# Fitting an antibody to a mixed polar and hydrophobic site

The site on this gammaproteobacterial DUF2849 domain-containing protein posed a problem of mixed chemistry. Greasy L40, L43, F44, I48 and F51 lay beside charged D52, R54 and E56, so an antibody Fv had to cover hydrocarbon without stranding polar groups. All structures and binding outcomes here were computed, not measured.

Target: MKKLLVIRNQNNHYLGRHGEWLDGSHVSALFRTEHRDAALNELFETNIRDFDLRGEILECEIDKHGYPVVELINPIAAVPDAMPATERAGGEALADDNTAT

Starting Fv: VH: DVQLQESGPSLVKPSQTLSLTCSVTGDPLLIPHLSWIRKFPGNRLEYMGYVQLIGGTGYNPSLKSRISITRDTSKNQYYLDLNSVTTEDTATYYCANDFGEYWGQGTLVTVSA VL: DIVLTQSPATLSVTPGNSVSLSCRASQSVSNQLHWYQQKSHESPRLLIKYANTLVSGIPSRFSGSGSGTDFTLSINSVETEDFGMYFCQQPYSKISTFGGGTKLEIK

In silico complex, binder last:
């Protein structure tokens, strides 16, 4: 069975399709690929943008909708109209606010 | 699966450079970032530093001018160089992935005249 | 710079009893605290990641709790194979630090 590859950082957040870090509650937003060379290249490019990144590539099971199965360890609180003065791709500020899920 | 193994001399004289190799076998995708840790007599652990996939490093300030961590991805090897050692550098040296899931078996290095 | 203080330094326990080991950080590390076991002549073994997540393959008698500055490793019904050193580690800062360890020994 094929598996999907995702990218996880030191906060157990996952790389989003647009370069953001996500908690994994919305799996359709995650970067994912079946190809090891693509995953490695993405990790490399993400690390260039975030020199402090301590990242890894994870093999994930695929759910019945084709999305990666990941652990939700560090939820990011949903902050309406959050002030993303920097939407810092690879930013490591973990928002431990409440999560409305 | 991945296996890590440290290698290098077990005895180094004071003022010399301690040089160790960490060899990675199995799936190197699982080790994109590698750390060196040492355990002193008396069971104290010290994080020495890391090297990233892109070659960037971070070093413990207590070691800063003496330490160098490098990698050779074509050989799946990582290297630790610690300059100007003293007897206080006697320790068991480990390589590990940064997430702490994979550790080498450790190698005891004794610094003695 | 983040100091982790583990207590007690030594904990003597009769097998079958439960224990709790403490790790206190000098500043908040959020939930970024890992627990390791190290037996004589072995490498450290990761038990708990991110304060409370049990690592695959670790017995369920191990659990972790806490956040911020105060963390606890609990071992329910200690078995003879559990004796050894226990370390906490904070990977929160760029340069990680370890606690001084707690030795778990037979009473």
């Amino acid at each position: 069975m094929k598996k999907l590859l995702v990218i996880r950082n030191q906060n157990n957040h996952y790389l989003g399709r647009h370069g953001e870090w996500l908690d994994g509650s919305h799996v359709s937003a995650l970067f994912r690929t079946e190809h090891r060379d693509a995953a490695l290249n993405e990790l490399f490019e993400t690390n260039i943008r975030d020199f402090d990144l301590r990242g890894e590539i994870l093999e994930c099971e695929i759910d019945k909708h084709g999305y990666p199965v990941v652990e939700l360890i560090n939820p990011i609180a949903a902050v309406p109209d959050a002030m993303p003065a920097t939407e810092r791709a690879g930013g490591e500020a973990l928002a431990d606010d409440n999560t409305a899920t | 699966d991945v296996q890590l193994q440290e290698s290098g001399p077990s005895l180094v004289k004071p003022s010399q450079t301690l040089s160790l190799t960490c060899s990675v076998t199995g799936d190197p995708l699982l080790i994109p970032h590698l750390s060196w840790i040492r355990k002193f007599p008396g069971n104290r652990l010290e994080y020495m530093g890391y090297v990233q996939l892109i070659g960037g490093t971070g070093y413990n300030p207590s070691l800063k001018s003496r330490i160098s961590i490098t990698r050779d991805t074509s050989k799946n090897q990582y290297y630790l160089d610690l300059n100007s050692v003293t007897t206080e550098d006697t320790a068991t040296y480990y390589c590990a992935n940064d997430f702490g899931e994979y550790w080498g078996q450790g190698t005891l290095v004794t610094v003695s005249a | 710079d983040i100091v982790l203080t583990q207590s007690p330094a030594t904990l003597s326990v009769t097998p079958g009893n439960s224990v709790s080991l403490s790790c206190r950080a000098s500043q908040s590390v959020s939930n970024q605290l890992h627990w390791y076991q190290q037996k004589s002549h072995e490498s450290p073994r990761l038990l708990i990641k991110y304060a409370n997540t049990l690592v695959s393959g670790i017995p369920s008698r191990f659990s972790g709790s806490g956040s911020g500055t105060d963390f606890t490793l609990s071992i329910n019904s200690v078995e003879t194979e559990d004796f050894g050193m226990y370390f906490c580690q904070q990977p929160y800062s760029k340069i990680s630090t370890f606690g001084g360890g707690t030795k778990l020994e037979i009473k």

H: and L: mark the binder's heavy and light chains, and unprefixed residues are the target's. Numbering is sequential along each chain.

## Design 1

As a result of H:L53->F, H:I54->K, L:N31->Q and L:K49->V, predicted affinity fell sharply. No reliable pose emerged. In CDR-H2, H:L53 had covered L40, L43 and F44, while H:I54 met F44, N47, I48 and F51. Extra bulk and charge may have suited this greasy surface poorly.

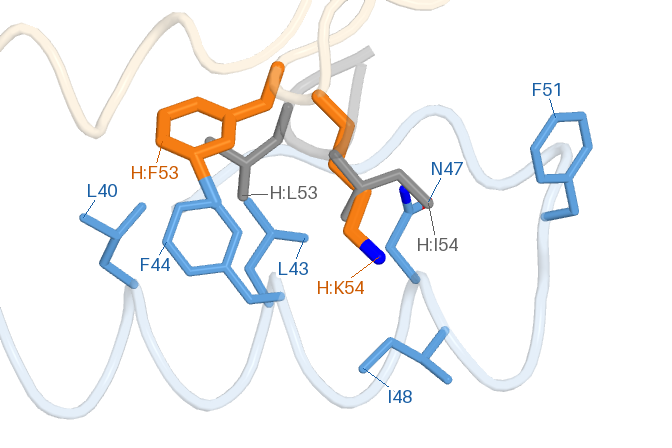
H:I54->K and H:L53->F near L40, L43, F44 and F51, with old side chains gray, new ones orange and target residues blue. These views use one predicted model apiece and draw its polar contacts as dashes; some don't hold up in repeat predictions, and the text doesn't count them.

## Design 2

The computed binding call for H:F99->N and H:E101->N, both in CDR-H3, was a large loss. H:F99 had rested against N9, Q10, R54 and E56. The complex could not be placed confidently, suggesting that relieving repulsion between H:E101 and E56 could not repay losing the ring.

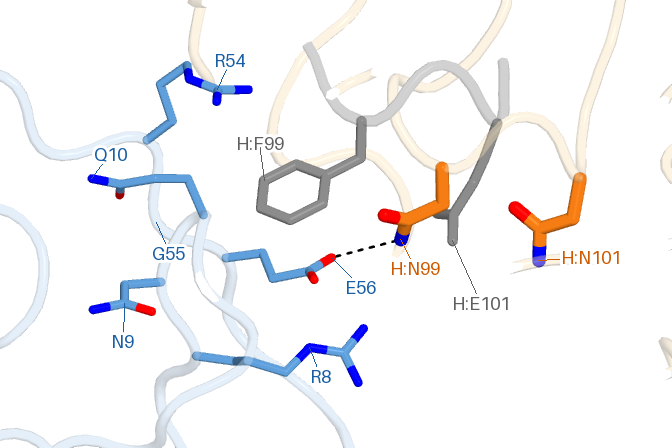
H:F99->N and H:E101->N near N9, Q10, R54 and E56.

## Design 3

With H:L29->I, H:P32->T, H:F99->I and L:S30->D, the complex was predicted to be far less stable. In CDR-H1, H:L29 had contacted R36, L40 and I57, and H:P32 had met L43 and E56. The new pose was too uncertain to explain the loss.

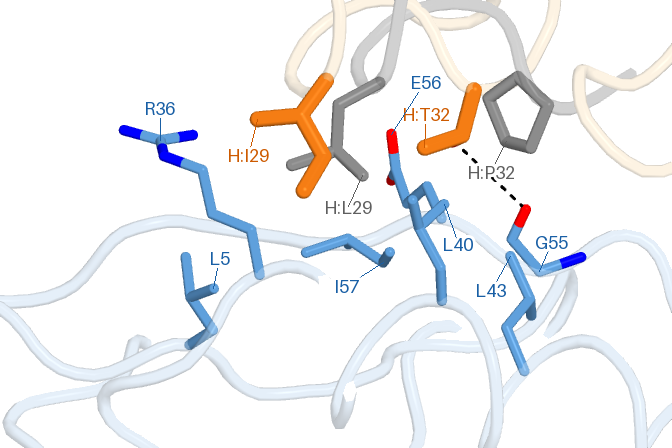
H:L29->I and H:P32->T near R36, L40, L43, E56 and I57.

## Design 4

As for H:P28->A, H:H33->V, H:L53->V and L:Q32->F, the binder ended up binding far better in the model. This replaced the starting Fv as the working design. H:V33 gave up histidine's hydrogen bonds to the backbone of L53 and G55 but still leaned on R54. H:V53 traded L40 for N47, L:F32 replaced a hydrogen bond to N11 with packing, and H:A28 made no steady contact. The smaller side chains may have eased seating, though no mutation was isolated.

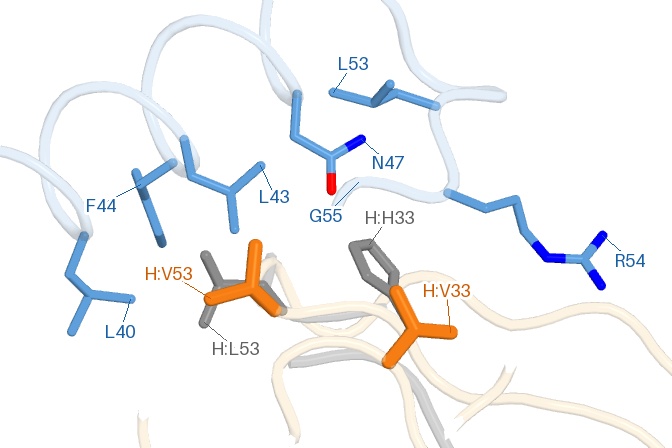
H:L53->V and H:H33->V near L43, F44, N47, R54 and G55.

## Design 5

Following H:P32->L and H:Q52->N, predicted affinity increased, and both were carried forward. H:L32 reached L40, L43 and I57, a plausible hydrophobic match. The shorter amide of H:N52 kept glutamine's hydrogen bonds to the backbone of F51 and L53.

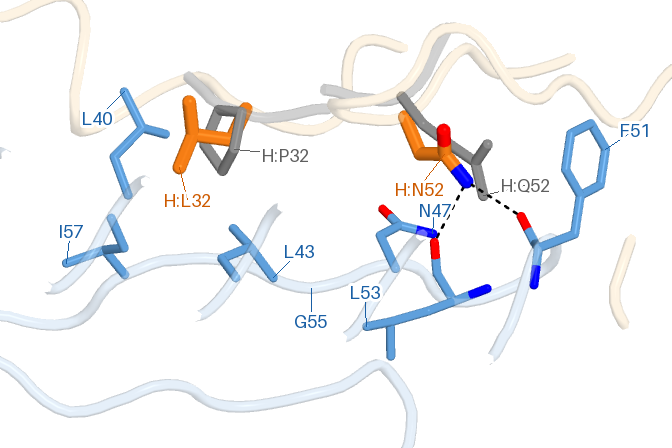
H:P32->L and H:Q52->N near L40, L43, F51, L53 and I57.

## Design 6

For H:L30->K and H:N52->K, the computed verdict was a large loss. H:K52 kept the backbone hydrogen bonds and added one to N47, while H:K30 remained peripheral. However, H:L32 lost L40 and L43, and H:V53 lost L43. Accommodating lysine perhaps cost hydrophobic packing nearby.

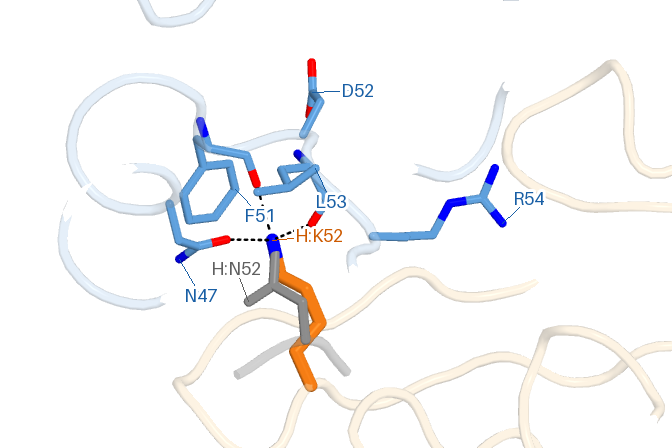
H:N52->K near N47, F51, L53 and R54.

## Design 7

Once the binder acquired H:N52->L, H:I54->E, L:N31->W and L:K49->R, the modelled complex was far less stable. It had no dependable pose. Leucine's side chain could not supply H:N52's hydrogen bonds, and glutamate presumably brought charge against F44 and F51.

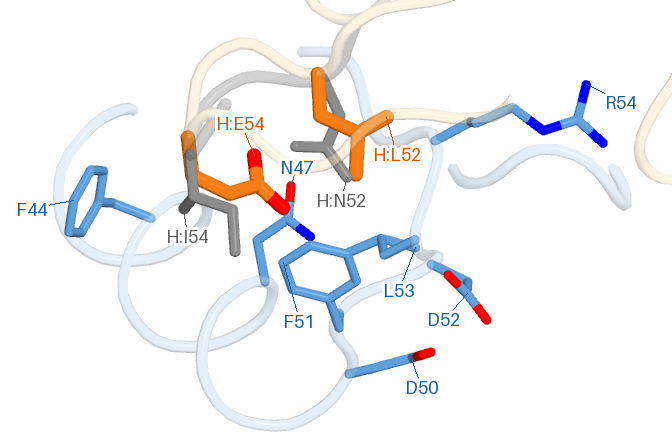
H:I54->E and H:N52->L near F44, F51 and L53, with the variant laid onto the earlier design's pose.

## Design 8

Given H:I54->V, L:Y50->L and L:K94->I, the binder was expected to bind worse. The shorter H:V54 no longer reached I48, and L:I94 in CDR-L3 exchanged a salt bridge with D52 for a backbone hydrogen bond to R54. Either could have mattered, whereas L:L50 in CDR-L2 retained N12 and I73.

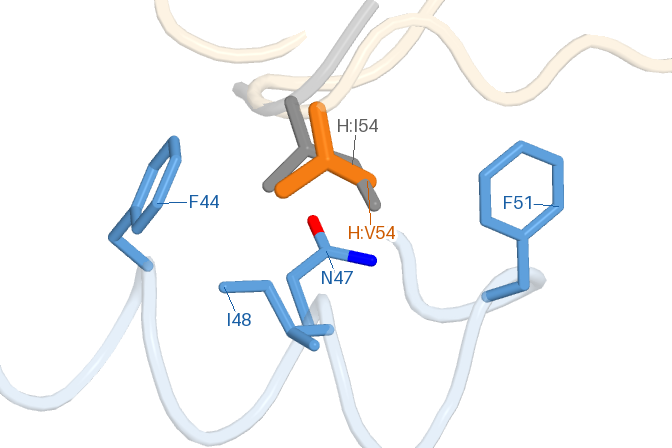
H:I54->V near F44, N47, I48 and F51.

## Design 9

As a result of H:I31->G, H:G56->N and H:D98->E, predicted affinity rose, giving a new working design. The longer H:E98 kept the salt bridge to R54, lay along that arginine, and hydrogen-bonded through its backbone to E56. H:N56 added hydrogen bonds to D52 and the F51 backbone. Glycine may have let CDR-H1 settle differently: H:L30 gained L40, while H:L29 released R36 and I57.

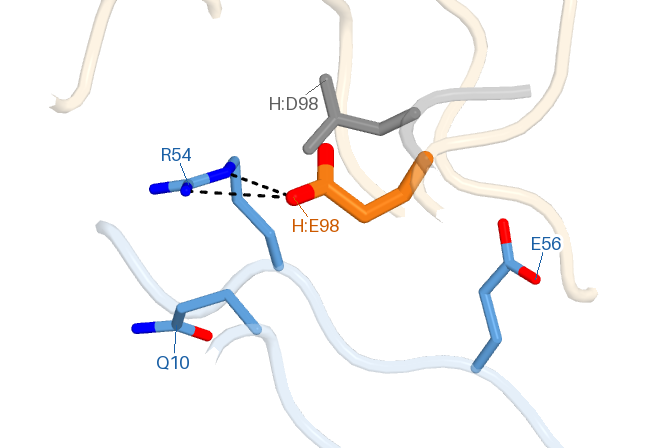
H:D98->E near Q10, R54 and E56.

## Design 10

The computed call for H:N56->G, H:G58->A and L:P91->S was essentially no change. The working design stayed. H:N56's hydrogen bonds disappeared, while H:A58 and L:S91 contributed little contact. Those bonds therefore seemed dispensable, unless other changes compensated.

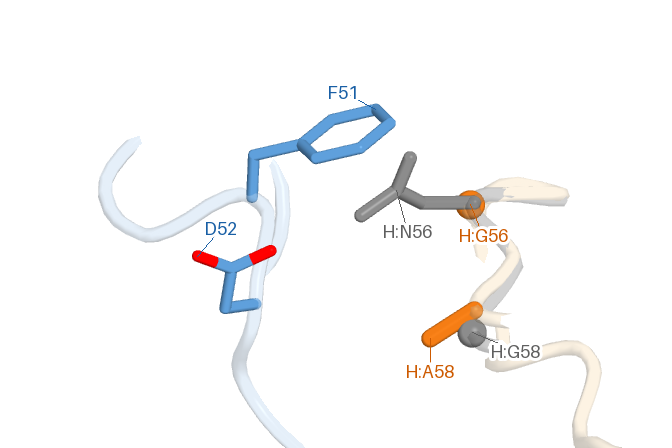
H:N56->G and H:G58->A near F51 and D52.

## Design 11

With H:L32->I, L:K49->D and L:K94->R, the complex was predicted to be less stable. H:L32 by then only brushed E56, and isoleucine sat more firmly there. However, framework L:D49 lost lysine's contacts with E71 and I73, and L:R94 failed to keep the D52 salt bridge. Positive charge alone apparently did not reproduce lysine's fit.

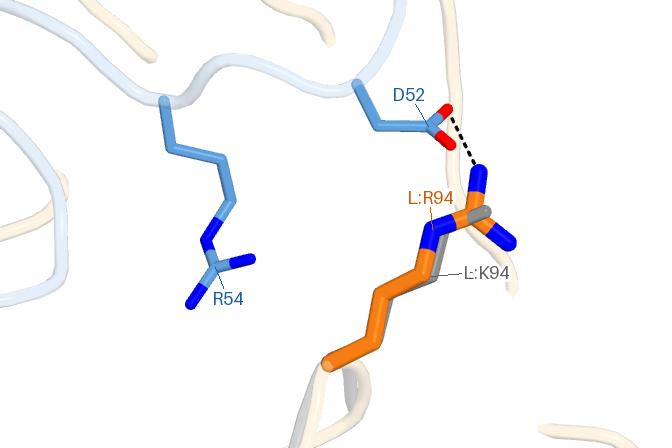
L:K94->R near D52 and R54.

## Design 12

As for H:D27->S, H:I54->T, H:F99->L and L:F32->M, the modelled binder ended up binding worse. H:T54 lost I48 and F51, and H:L99 only grazed R8 and E56. H:S27 and L:M32 loosened their hold on R36 and N11, respectively. Thinner packing probably explained the decline.

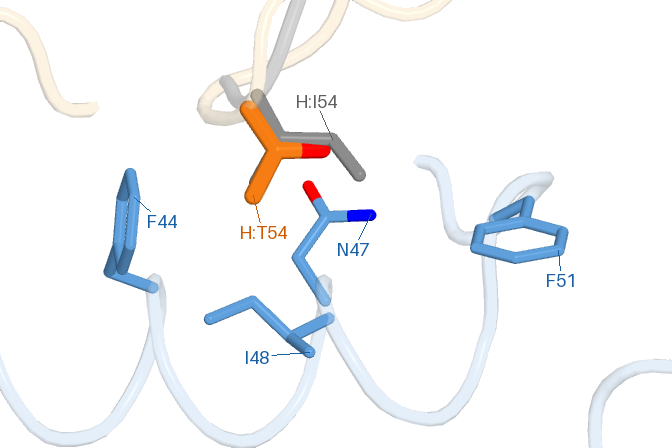
H:I54->T near F44, N47, I48 and F51.

## Design 13

After H:G31->V, H:V33->E, H:E98->Q and L:F32->H, predicted affinity dropped steeply. The salt bridge to R54 moved from H:98 to H:E33, and L:H32 hydrogen-bonded to N11. H:V31 lost most of glycine's light contacts, and H:L30 left L40. Crowding in CDR-H1, or a new acid near E56, may have outweighed the polar gains.

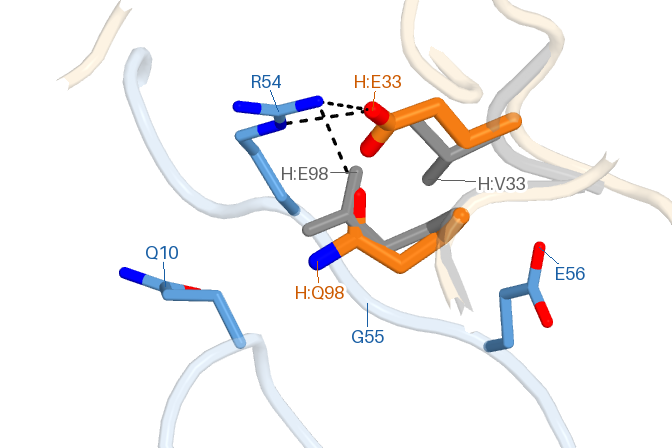
H:E98->Q and H:V33->E near R54, G55 and E56.

## Design 14

The binding prediction for H:V53->D, H:I54->G and L:Y50->A was a loss. H:D53 kept L43 but lost F44, and H:G54 merely skimmed N47. L:A50 forfeited tyrosine's hydrogen bond to the Q10 backbone and most contact with N12 and I73. Both chains thus covered less hydrophobic surface, a likely cost.

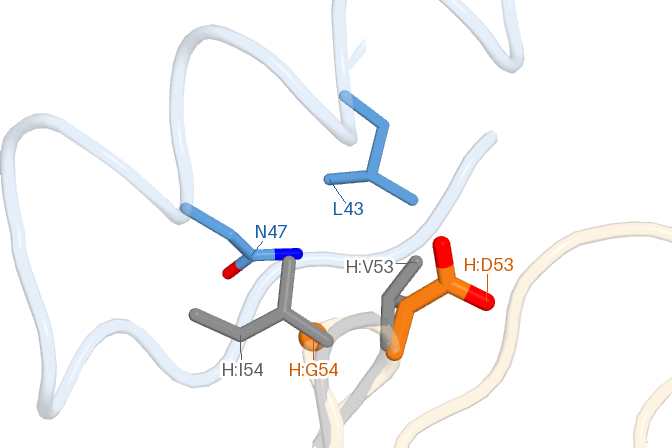
H:V53->D and H:I54->G near L43 and N47, with the old binder laid onto the new pose.

## Design 15

Once the binder acquired H:L32->N, H:E98->W and H:F99->A, the computed complex was less stable. H:N32 hydrogen-bonded to the I57 backbone, and H:W98 lay against Q10 and R54. These contacts apparently could not replace the R54 salt bridge and H:F99's broad packing.

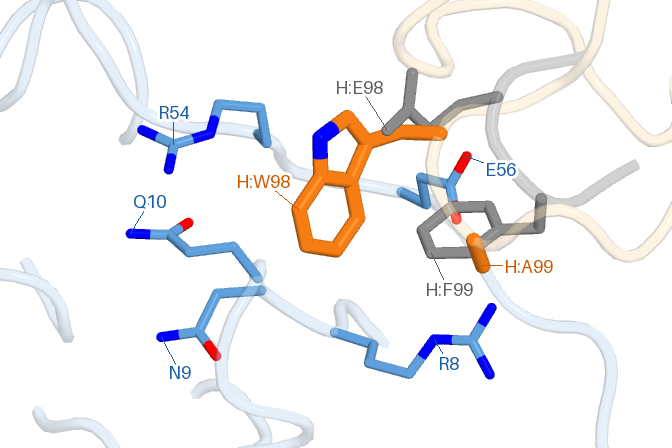
H:E98->W and H:F99->A near R8, N9, Q10, R54 and E56.

## What the target favored

Design 9, which also carried the mutations of designs 4 and 5, was best overall, with a confidently modelled interface and far stronger predicted binding than the start.

Final Fv: VH: DVQLQESGPSLVKPSQTLSLTCSVTGDALLGLVLSWIRKFPGNRLEYMGYVNVIGNTGYNPSLKSRISITRDTSKNQYYLDLNSVTTEDTATYYCANEFGEYWGQGTLVTVSA VL: DIVLTQSPATLSVTPGNSVSLSCRASQSVSNFLHWYQQKSHESPRLLIKYANTLVSGIPSRFSGSGSGTDFTLSINSVETEDFGMYFCQQPYSKISTFGGGTKLEIK

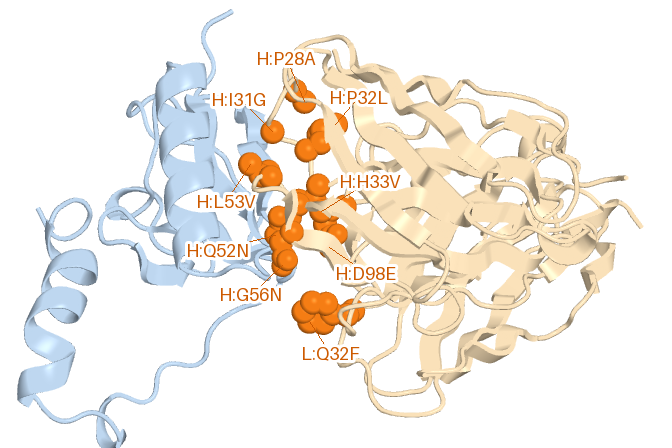
The final complex, with the target pale blue, the binder pale orange and side chains differing from the start as orange spheres.

Because mutations always came in groups, each positional preference remained an inference. The predictions favored aliphatic H:V53 and H:I54 over the helical patch and F51, an amide at H:52 for the loop backbone, and compact H:G31 and H:V33. They also favored an acid at H:98 for R54 and aromatic H:F99 across R8, N9, Q10 and E56. In the light chain, they favored rings at L:32 and L:50 for N11, N12 and I73, with lysines at L:49 and L:94 for E71 and D52.

The changes to avoid, on these predictions, were charge at H:52 through H:54, removal of those salt bridges, and replacement of H:I54 or H:F99. Added hydrogen bonds did not reliably make up for lost packing.